Nanobody design against a Pseudomonadota peptidase

The target is a peptidase from Pseudomonadota, possibly a single domain of it: MLCGAGPAPADEDHLQARALVEAGVILPLERILDQVAAEHPGRVLEVEFEREQGRYVYEIELVDDRGRVWELEYDAENAKLLEKERED

The starting nanobody, numbered sequentially along its chain as the target is: EVQLLESGGGLVQPGGSLRLSCAASGRYLFYYTLAWFRQAPGKERELVSEITPGGDTNYADSVKGRFTISRDNSKNTLYLQMNSLKPEDTAVYYCNAGLNFFGSTNYYWGQGTLVTVSS

Computed backbone of the complex, before any changes:
């Protein structure tokens, strides 16, 4: 029923993450996933790509081996962890 | 590096059923949201259904209650069970691997399989 959320800001450019990789603006997704697997082993529940405050980020939700749910934010340009937050 | 191959399309009568399959392969396949899209003649490609790595599903309003998406991680296969088919479901159906489909974060596409619903 909903036509979705209202339009994102008019200058939003996260619409085509693969095109940004091909243009060399951000790292390939698999490079970020390598870092996630190395630093935060667990079962992935969701991966999202967003632009936040002028920065491209990958947002990963996962469950660790103790059942805790974490949200991780990685900088898409350099694969550095920006934020780690408990979600449950 | 993800490869997707659809199958199971064909001609079916209104009210009939079909099950589409998408054989998938690739590194980190289980990190992707998998989805079915469709494109009817003369129309824009549209999202039909998606299933996240965690198993959450979403459906277009036009198919809710009739279509069921599922994934079998042991076989790396995505499915779409289509019941109570209508002529307006006629389209080429595409398998997709991506992240956030309302944000248009689509990474990999299959080549499509044709579904025709006609008397």
């Amino acid at each position: 029923m909903l036509c979705g959320a209202g339009p994102a800001p008019a200058d939003e450019d996260h619409l085509q993450a693969r095109a940004l990789v091909e243009a060399g603006v951000i790292l390939p997704l698999e490079r970020i996933l390598d870092q996630v697997a190395a630093e935060h082993p667990g079962r992935v529940l969701e991966v999202e790509f967003e632009r936040e405050q002028g920065r491209y980020v990958y947002e990963i939700e996962l469950v660790d081996d103790r059942g805790r749910v974490w949200e991780l934010e990685y900088d898409a340009e350099n694969a550095k962890l920006l934020e780690k937050e408990r979600e449950d | 590096e993800v490869q997707l191959l659809e199958s199971g399309g064909g001609l079916v009568q209104p009210g009939g059923s079909l099950r589409l399959s998408c054989a998938a392969s690739g590194r980190y396949l289980f990190y992707y949201t998998l989805a079915w899209f469709r494109q009817a003649p003369g129309k824009e490609r549209e999202l039909v259904s998606e299933i996240t790595p965690g198993g959450d599903t979403n459906y277009a309003d036009s198919v809710k209650g009739r279509f069921t998406i599922s994934r079998d991680n042991s076989k790396n296969t995505l499915y779409l069970q289509m019941n109570s088919l209508k002529p307006e479901d006629t389209a080429v159906y595409y398998c997709n691997a991506g992240l956030n489909f309302f944000g248009s974060t689509n990474y990999y596409w299959g080549q499509g399989t044709l579904v025709t619903v006609s008397s």

Every structure and outcome here comes from computation, not measurement, so each statement about binding is a prediction.

1. The first mutant is T52S/Y107E, and the starting nanobody is the reference. In CDR2, Thr52 only grazes the target's Leu45. In CDR3, Tyr107 lies against the target's Ala17 and Leu29 and hydrogen-bonds to its Tyr58. Predicted affinity decreases sharply, and no reliable pose is found. A charged glutamate is probably a poor replacement for a ring on this largely nonpolar patch, though Ser52 may contribute.

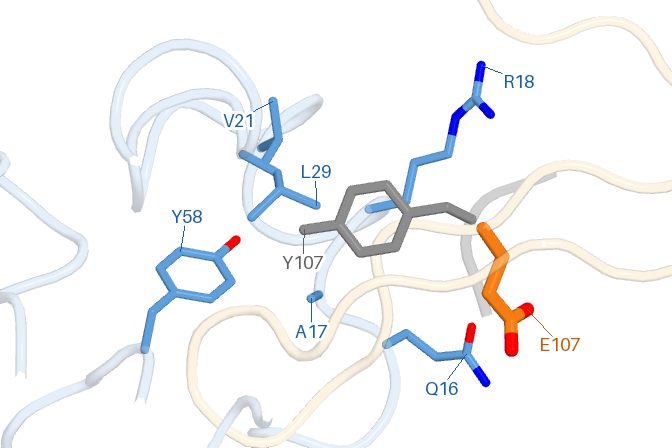
Y107E near the target's Ala17, Leu29 and Tyr58, overlaid on the reference pose, with the old side chain gray, the new one orange and target residues blue. In every panel, a dashed line is a polar contact in that particular model; the discussion ignores those that don't recur across predictions.

2. R27Y/G103I changes Arg27 of CDR1, which forms a salt bridge with Asp34 on a target helix, and Gly103 of CDR3, which brushes the target's His14. The mutant is predicted to bind far worse and cannot be placed with confidence. Tyrosine has no positive charge to offer the aspartate, and isoleucine restricts a loop where glycine allowed freedom. Either could be responsible.

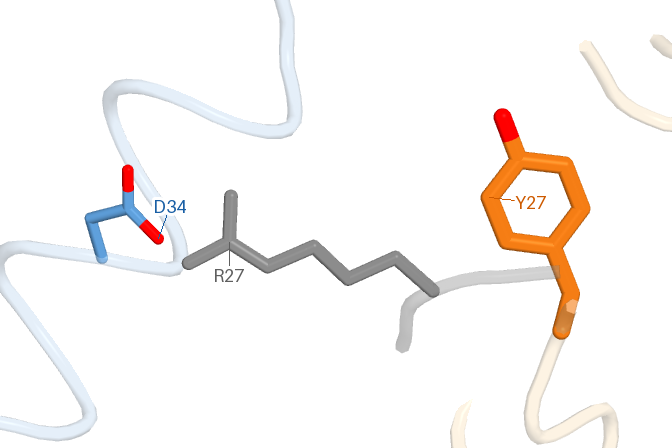
R27Y beside the target's Asp34, overlaid on the reference pose.

3. L99V/N100I alters two neighbors in CDR3. Leu99 packs against the target's Leu29, Val47 and Tyr58, while Asn100 makes only marginal contact with its Phe49. The pair is predicted to improve binding, and this mutant becomes the reference. Val99 keeps only the Val47 contact, and the nanobody's Tyr28 no longer rests on the target's Glu30. Ile100, however, packs against the target's Glu46 and Glu48 and forms backbone-to-backbone hydrogen bonds with its Val47 and Phe49. Valine and isoleucine are both β-branched and favor an extended backbone, so together they plausibly help CDR3 pair with the target strand.

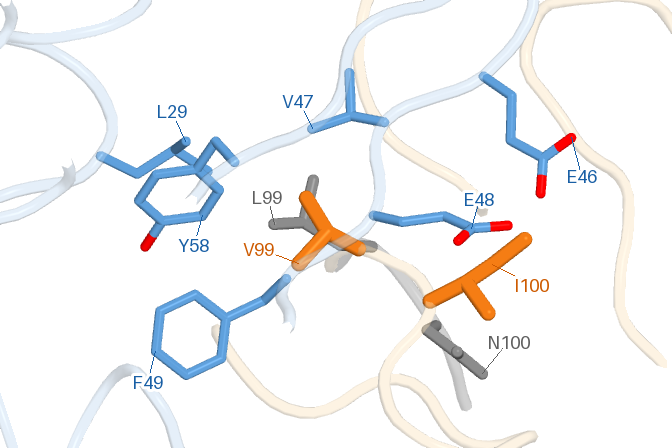
L99V/N100I with the target's Leu29, Tyr58 and strand residues Glu46 to Phe49.

4. Y28I/I100N restores asparagine in place of the strand-pairing Ile100. It also replaces Tyr28 of CDR1, which leans on the target's Leu33 and Asp34 and hydrogen-bonds to the latter. The combination is predicted to be severely damaging, with no dependable pose. Isoleucine lacks the hydroxyl of Tyr28, and asparagine is a weaker strand former than isoleucine, so both parts of the interface may suffer.

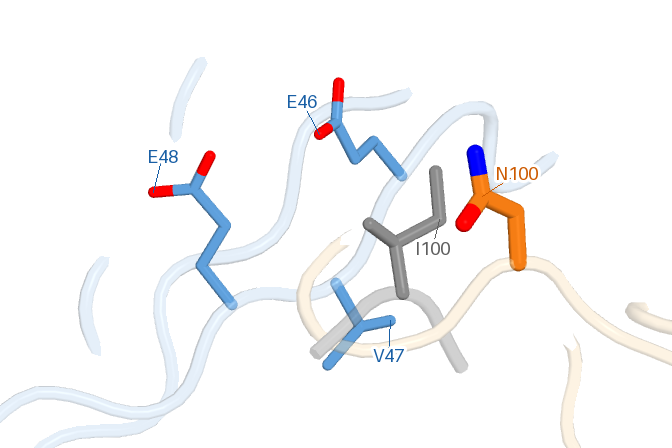
I100N next to the target's Glu46, Val47 and Glu48.

5. In I100K/N106L, both substitutions fall in CDR3: Ile100 runs alongside the target's Glu46 to Phe49, and Asn106 touches Gln16 in a target loop. Predicted affinity decreases greatly, and the complex has no trustworthy structure. Lysine might seem a natural partner for the two nearby target glutamates, but strand-forming shape may matter more here than charge. The effect of Leu106 cannot be separated out.

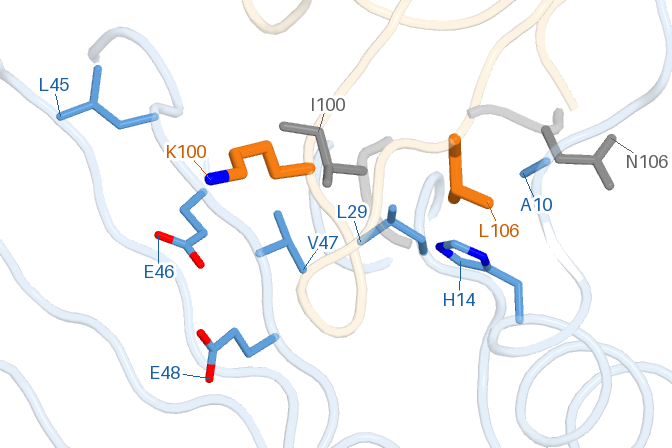
I100K/N106L with target residues including His14, Glu46, Val47 and Glu48.

6. Y32H/I100Q again replaces the strand-pairing isoleucine, along with Tyr32 of CDR1, which in the starting complex packs on the target's Leu29 and hydrogen-bonds to its Glu30. This is predicted to impair binding heavily, leaving the pose unresolved. Histidine offers the leucine a smaller, more polar ring. Glutamine, like asparagine and lysine, lacks the β-branch that seems to suit nanobody position 100.

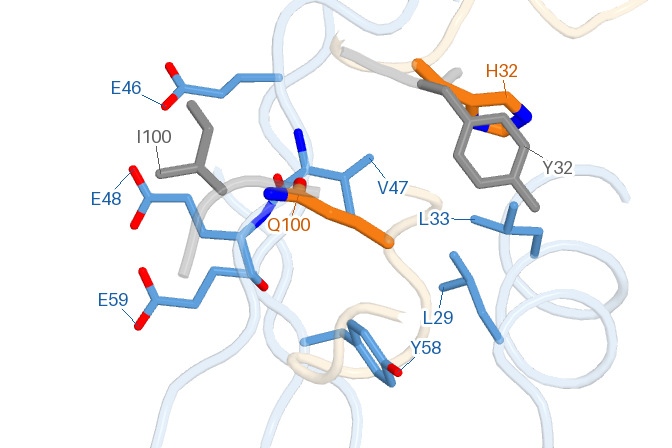
Y32H/I100Q overlaid on the reference pose, near the target's Leu29, Leu33 and Glu46 to Glu48.

7. G54M/N106S adds a side chain at Gly54 of CDR2, whose backbone hydrogen-bonds to the backbone of the target's Leu45. It also shortens Asn106, which contacts the target's Gln16. The mutant is predicted to bind much worse, and no convincing pose emerges. The CDR2 turn may prefer the flexibility of glycine, although the change at nanobody position 106 could matter too.

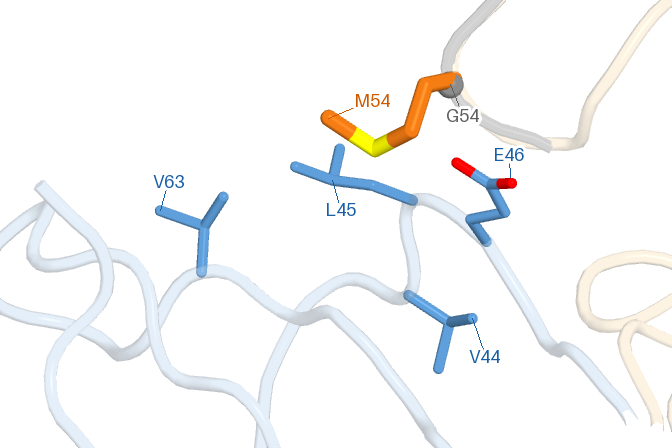
G54M overlaid on the reference pose, beside the target's Val44, Leu45 and Glu46.

8. Next comes F102T/Y107D, in CDR3. Phe102 has no consistent partner on the target, whereas Tyr107 now packs against the target's Ala17, Arg18 and Leu29. A large decrease in affinity is predicted. Thr102 just reaches the target's Glu48 and Phe49, and Asp107 retains only a glancing contact with its Arg18. As with glutamate earlier, a small acid probably cannot replace the ring's packing, even with an arginine close by.

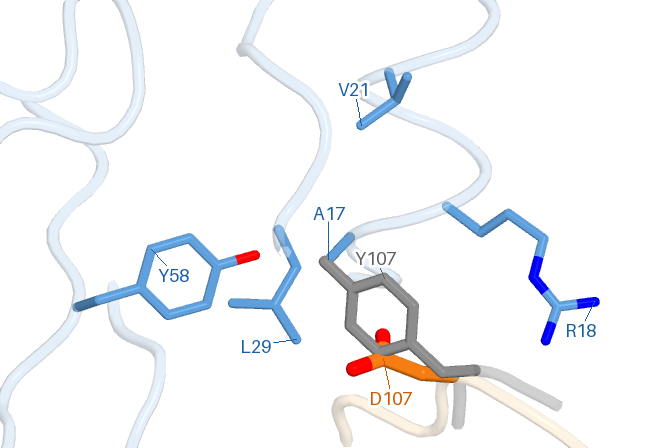
Y107D with the target's Ala17, Arg18, Val21, Leu29 and Tyr58.

9. F101I/Y107W exchanges two CDR3 aromatics: Phe101, which rests on the target's Leu15 and Phe49, and Tyr107, which covers its Ala17, Arg18 and Leu29. These substitutions are predicted to be strongly damaging. The pose shifts, and Ile101 holds only Phe49. Trp107 packs on the target's Leu29 and Tyr58 and makes a hydrogen bond involving backbone with its Arg18. The new contacts look reasonable and do not readily explain the outcome.

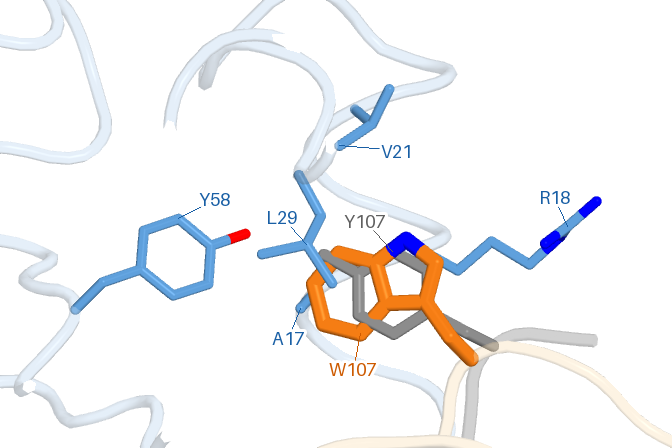
Y107W among the target's Ala17, Arg18, Val21, Leu29 and Tyr58.

10. Y28Q/Y31F concerns two CDR1 tyrosines. Tyr28 engages the target's Leu33 and Asp34, and Tyr31 spans helix and strand by packing on the target's Leu33 and Val44. Predicted affinity decreases steeply, with no credible placement of the nanobody. Phe31 preserves a ring while Gln28 does not, which makes position 28 the likelier cause, but the two are not tested apart.

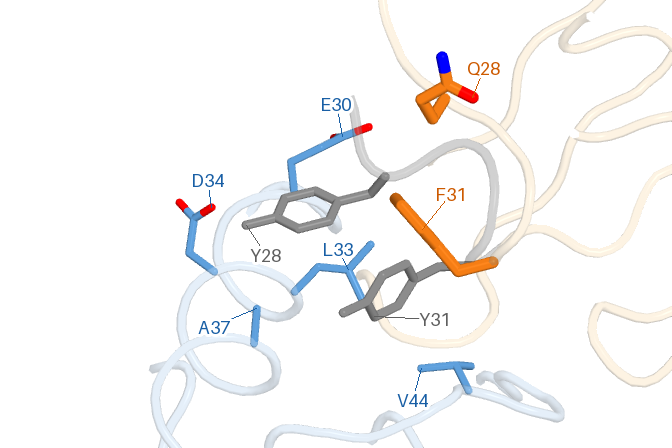
Y28Q/Y31F overlaid on the reference pose, near the target's Glu30, Leu33, Asp34 and Val44.

11. G54K/F102I replaces Gly54, the CDR2 backbone partner of the target's Leu45, and Phe102, which has no lasting target contact. The mutant is predicted to bind worse. Yet Lys54 keeps the backbone hydrogen bond, packs on Leu45 and gains a salt bridge with the target's Glu61, while Ile102 skims its Phe49. The contacts do not account for the loss. Strain in the turn or removal of the ring at 102 may outweigh the added interactions.

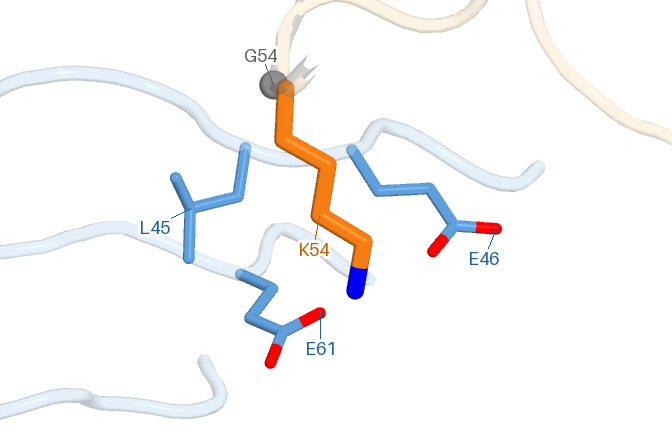
G54K with the target's Leu45, Glu46 and Glu61.

12. In Y31L/Y107K, the residues replaced are CDR1 Tyr31, lying on the target's Leu33 and Val44, and CDR3 Tyr107, lying on its Ala17, Arg18 and Leu29. The changes are predicted to impair binding drastically, and the pose is left uncertain. Leucine is hydrophobic but has less reach than tyrosine, and lysine would bring a positive charge near the target's Arg18. Either may contribute.

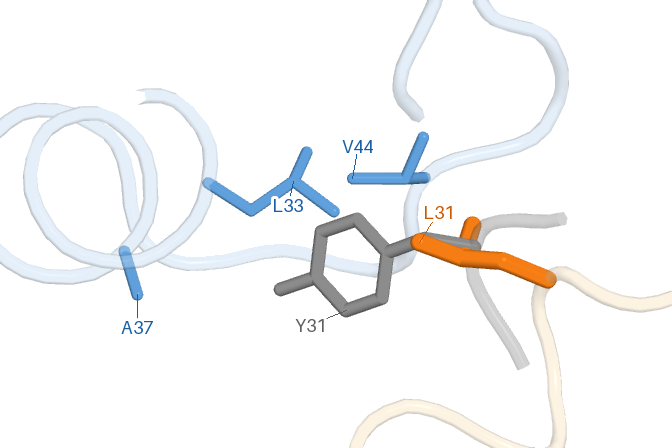
Y31L near the target's Leu33, Ala37 and Val44.

13. Y31R/P53E changes two residues that share the target's Val44. Tyr31 also touches the target's Leu33, and Pro53 of CDR2 also touches its Leu45 and Glu46. Far worse binding is predicted, without a reliable pose. Both substitutions put charge on a mostly nonpolar surface. Glu53 also gives up the rigidity of proline and could be repelled by the target's Glu46.

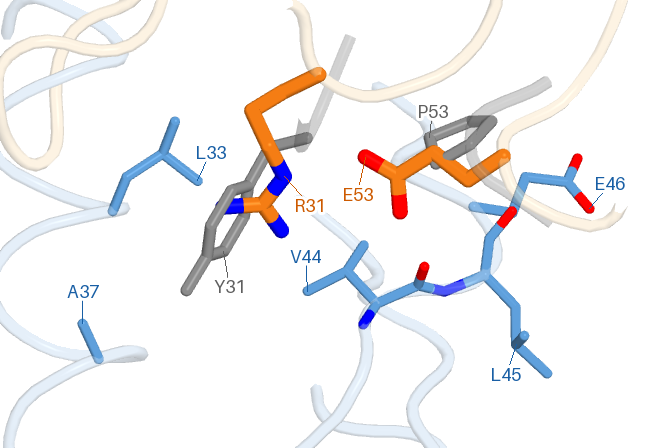
Y31R/P53E overlaid on the reference pose, with the target's Leu33 and Val44 to Glu46.

14. Y28L/I100N revisits Tyr28, with its packing on the target's Leu33 and hydrogen bond to Asp34, and Ile100, with its backbone bonds to the target's Val47 and Phe49. Predicted affinity decreases greatly, and no pose can be trusted. The result echoes Y28I/I100N. Because both mutants carry Asn100, they cannot tell us whether an aliphatic residue at 28 would be tolerated alone.

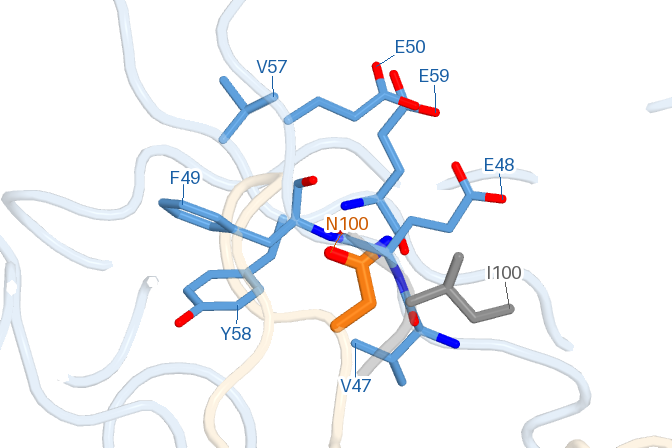
I100N with the target's Val47 to Glu50 and Val57 to Glu59.

15. F101N/F102W changes adjacent CDR3 phenylalanines. Phe101 packs against the target's Leu15 and Phe49, while Phe102 makes no steady contact. The pair is predicted to be advantageous, and the reference now carries it on top of L99V/N100I. The pose shifts, and Asn101 hydrogen-bonds to the target's Glu48. Trp102 packs on the target's Ala17 and Phe49, forms a backbone-to-backbone hydrogen bond with Ala17, and hydrogen-bonds to its Tyr58. The large indole, with its NH donor, seems well suited to linking helix and sheet, though the credit belongs to both substitutions. The gain comes despite the nanobody's Asp56 moving close to the like-charged Glu46 of the target.

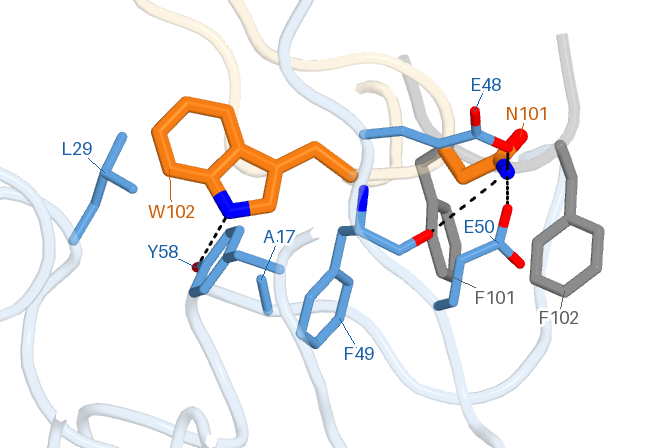
F101N/F102W with the target's Ala17, Glu48, Phe49 and Tyr58, the earlier nanobody overlaid on the new pose.

16. T105Q/Y108N alters the later part of CDR3. Thr105 lightly touches the target's Gln16 and Arg18, and Tyr108 is only just in contact with its Glu30. The mutant is predicted to bind far worse and has no well-defined pose. Such faint contacts do not explain so large an effect. These residues may instead support the shape of the loop.

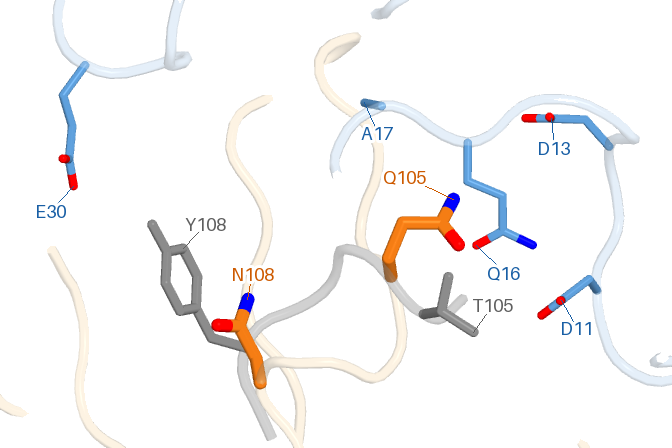
T105Q/Y108N overlaid on the reference pose, near the target's Asp13, Gln16, Ala17 and Glu30.

17. Y31S/N106L shrinks Tyr31, which now packs on the target's Leu33, Val44 and Val47, and replaces Asn106, which no longer has a regular target partner. The pair is predicted to impair binding severely, and no confident placement is found. Serine is probably too small to cover the three hydrophobic side chains. Leu106 also appeared in I100K/N106L, however, so it may carry a cost of its own.

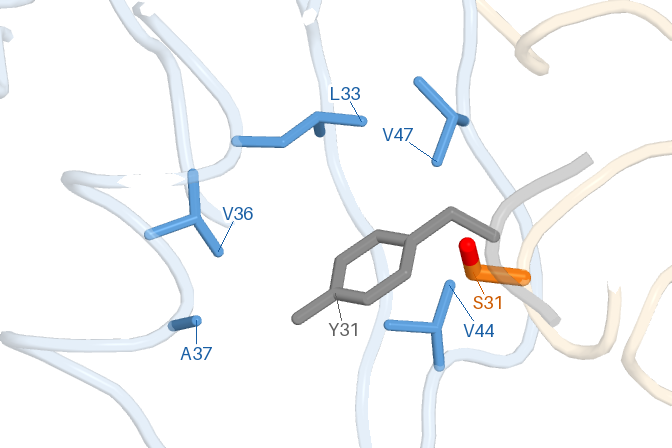
Y31S overlaid on the reference pose, with the target's Leu33, Val36, Ala37, Val44 and Val47.

18. R27K/Y28F makes two conservative substitutions in CDR1. Arg27 forms the salt bridge with the target's Asp34, and Tyr28 hydrogen-bonds to the same aspartate while packing on it and on Leu33. Predicted affinity decreases sharply. Lys27 scarcely reaches Asp34, Phe28 has no stable contact, and the pose shifts. The nanobody's Tyr31 loses the target's Val47, and its Asn101 loses the bond to Glu48. Relief of the like-charge contact at its Asp56 does not compensate. Keeping a charge and a ring appears insufficient, which suggests that the guanidinium group, the hydroxyl or both anchor CDR1.

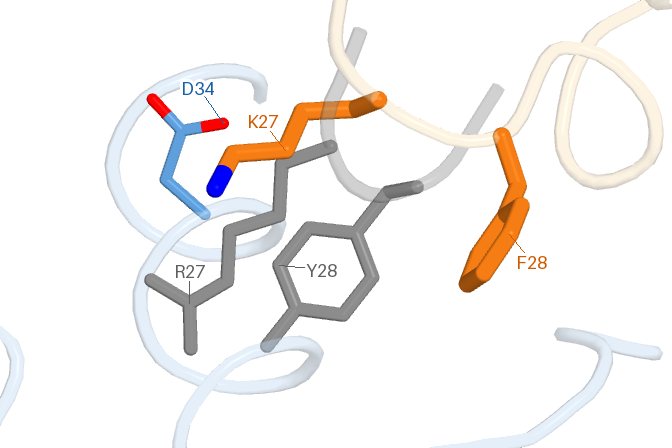
R27K/Y28F beside the target's Asp34, the reference nanobody overlaid on the new pose.

The best design overall is mutant 15, which carries L99V/N100I/F101N/F102W. It is predicted to bind far better than the starting nanobody, with moderate confidence in the modelled interface. Its sequence is: EVQLLESGGGLVQPGGSLRLSCAASGRYLFYYTLAWFRQAPGKERELVSEITPGGDTNYADSVKGRFTISRDNSKNTLYLQMNSLKPEDTAVYYCNAGVINWGSTNYYWGQGTLVTVSS

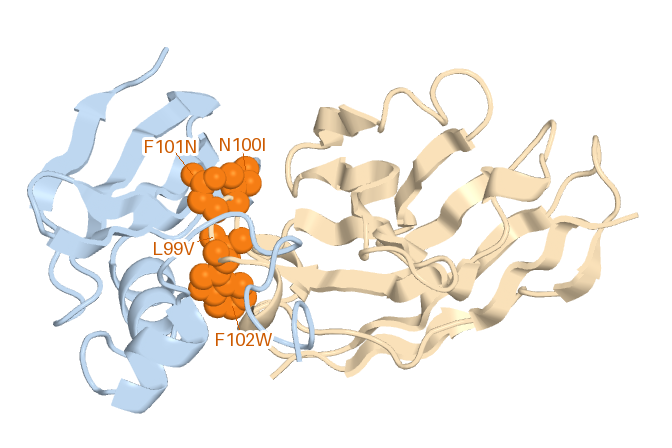
The final complex, with the target pale blue, the nanobody pale orange and side chains that differ from the start shown as orange spheres.

The predictions favor a nanobody that grips both the target's helices and its strand from Val44 to Phe49. In CDR3, they favor β-branched residues at 99 and 100: Val99 packs on the target's Val47 to Phe49 and Tyr58, and Ile100 pairs with the strand backbone. Next come a small polar residue at 101 for the target's Glu48, and tryptophan at 102 for its Ala17, Phe49 and Tyr58. In CDR1, they favor Arg27 and Tyr28 at the target's Asp34, Tyr31 over its hydrophobic Leu33, Val44 and Val47, and Tyr32 on its Leu29. In CDR2, compact Pro53 and Gly54 suit the strand around the target's Leu45.

The predictions argue against polar or charged residues at nanobody position 100, long side chains at 54, and replacement of the CDR1 tyrosines or Arg27, even by close relatives. Every mutant that altered Tyr107 or Tyr108 was also predicted to bind worse, though neither is a main contact in the final complex. Since all substitutions were tested in pairs, these preferences for individual positions remain inferences.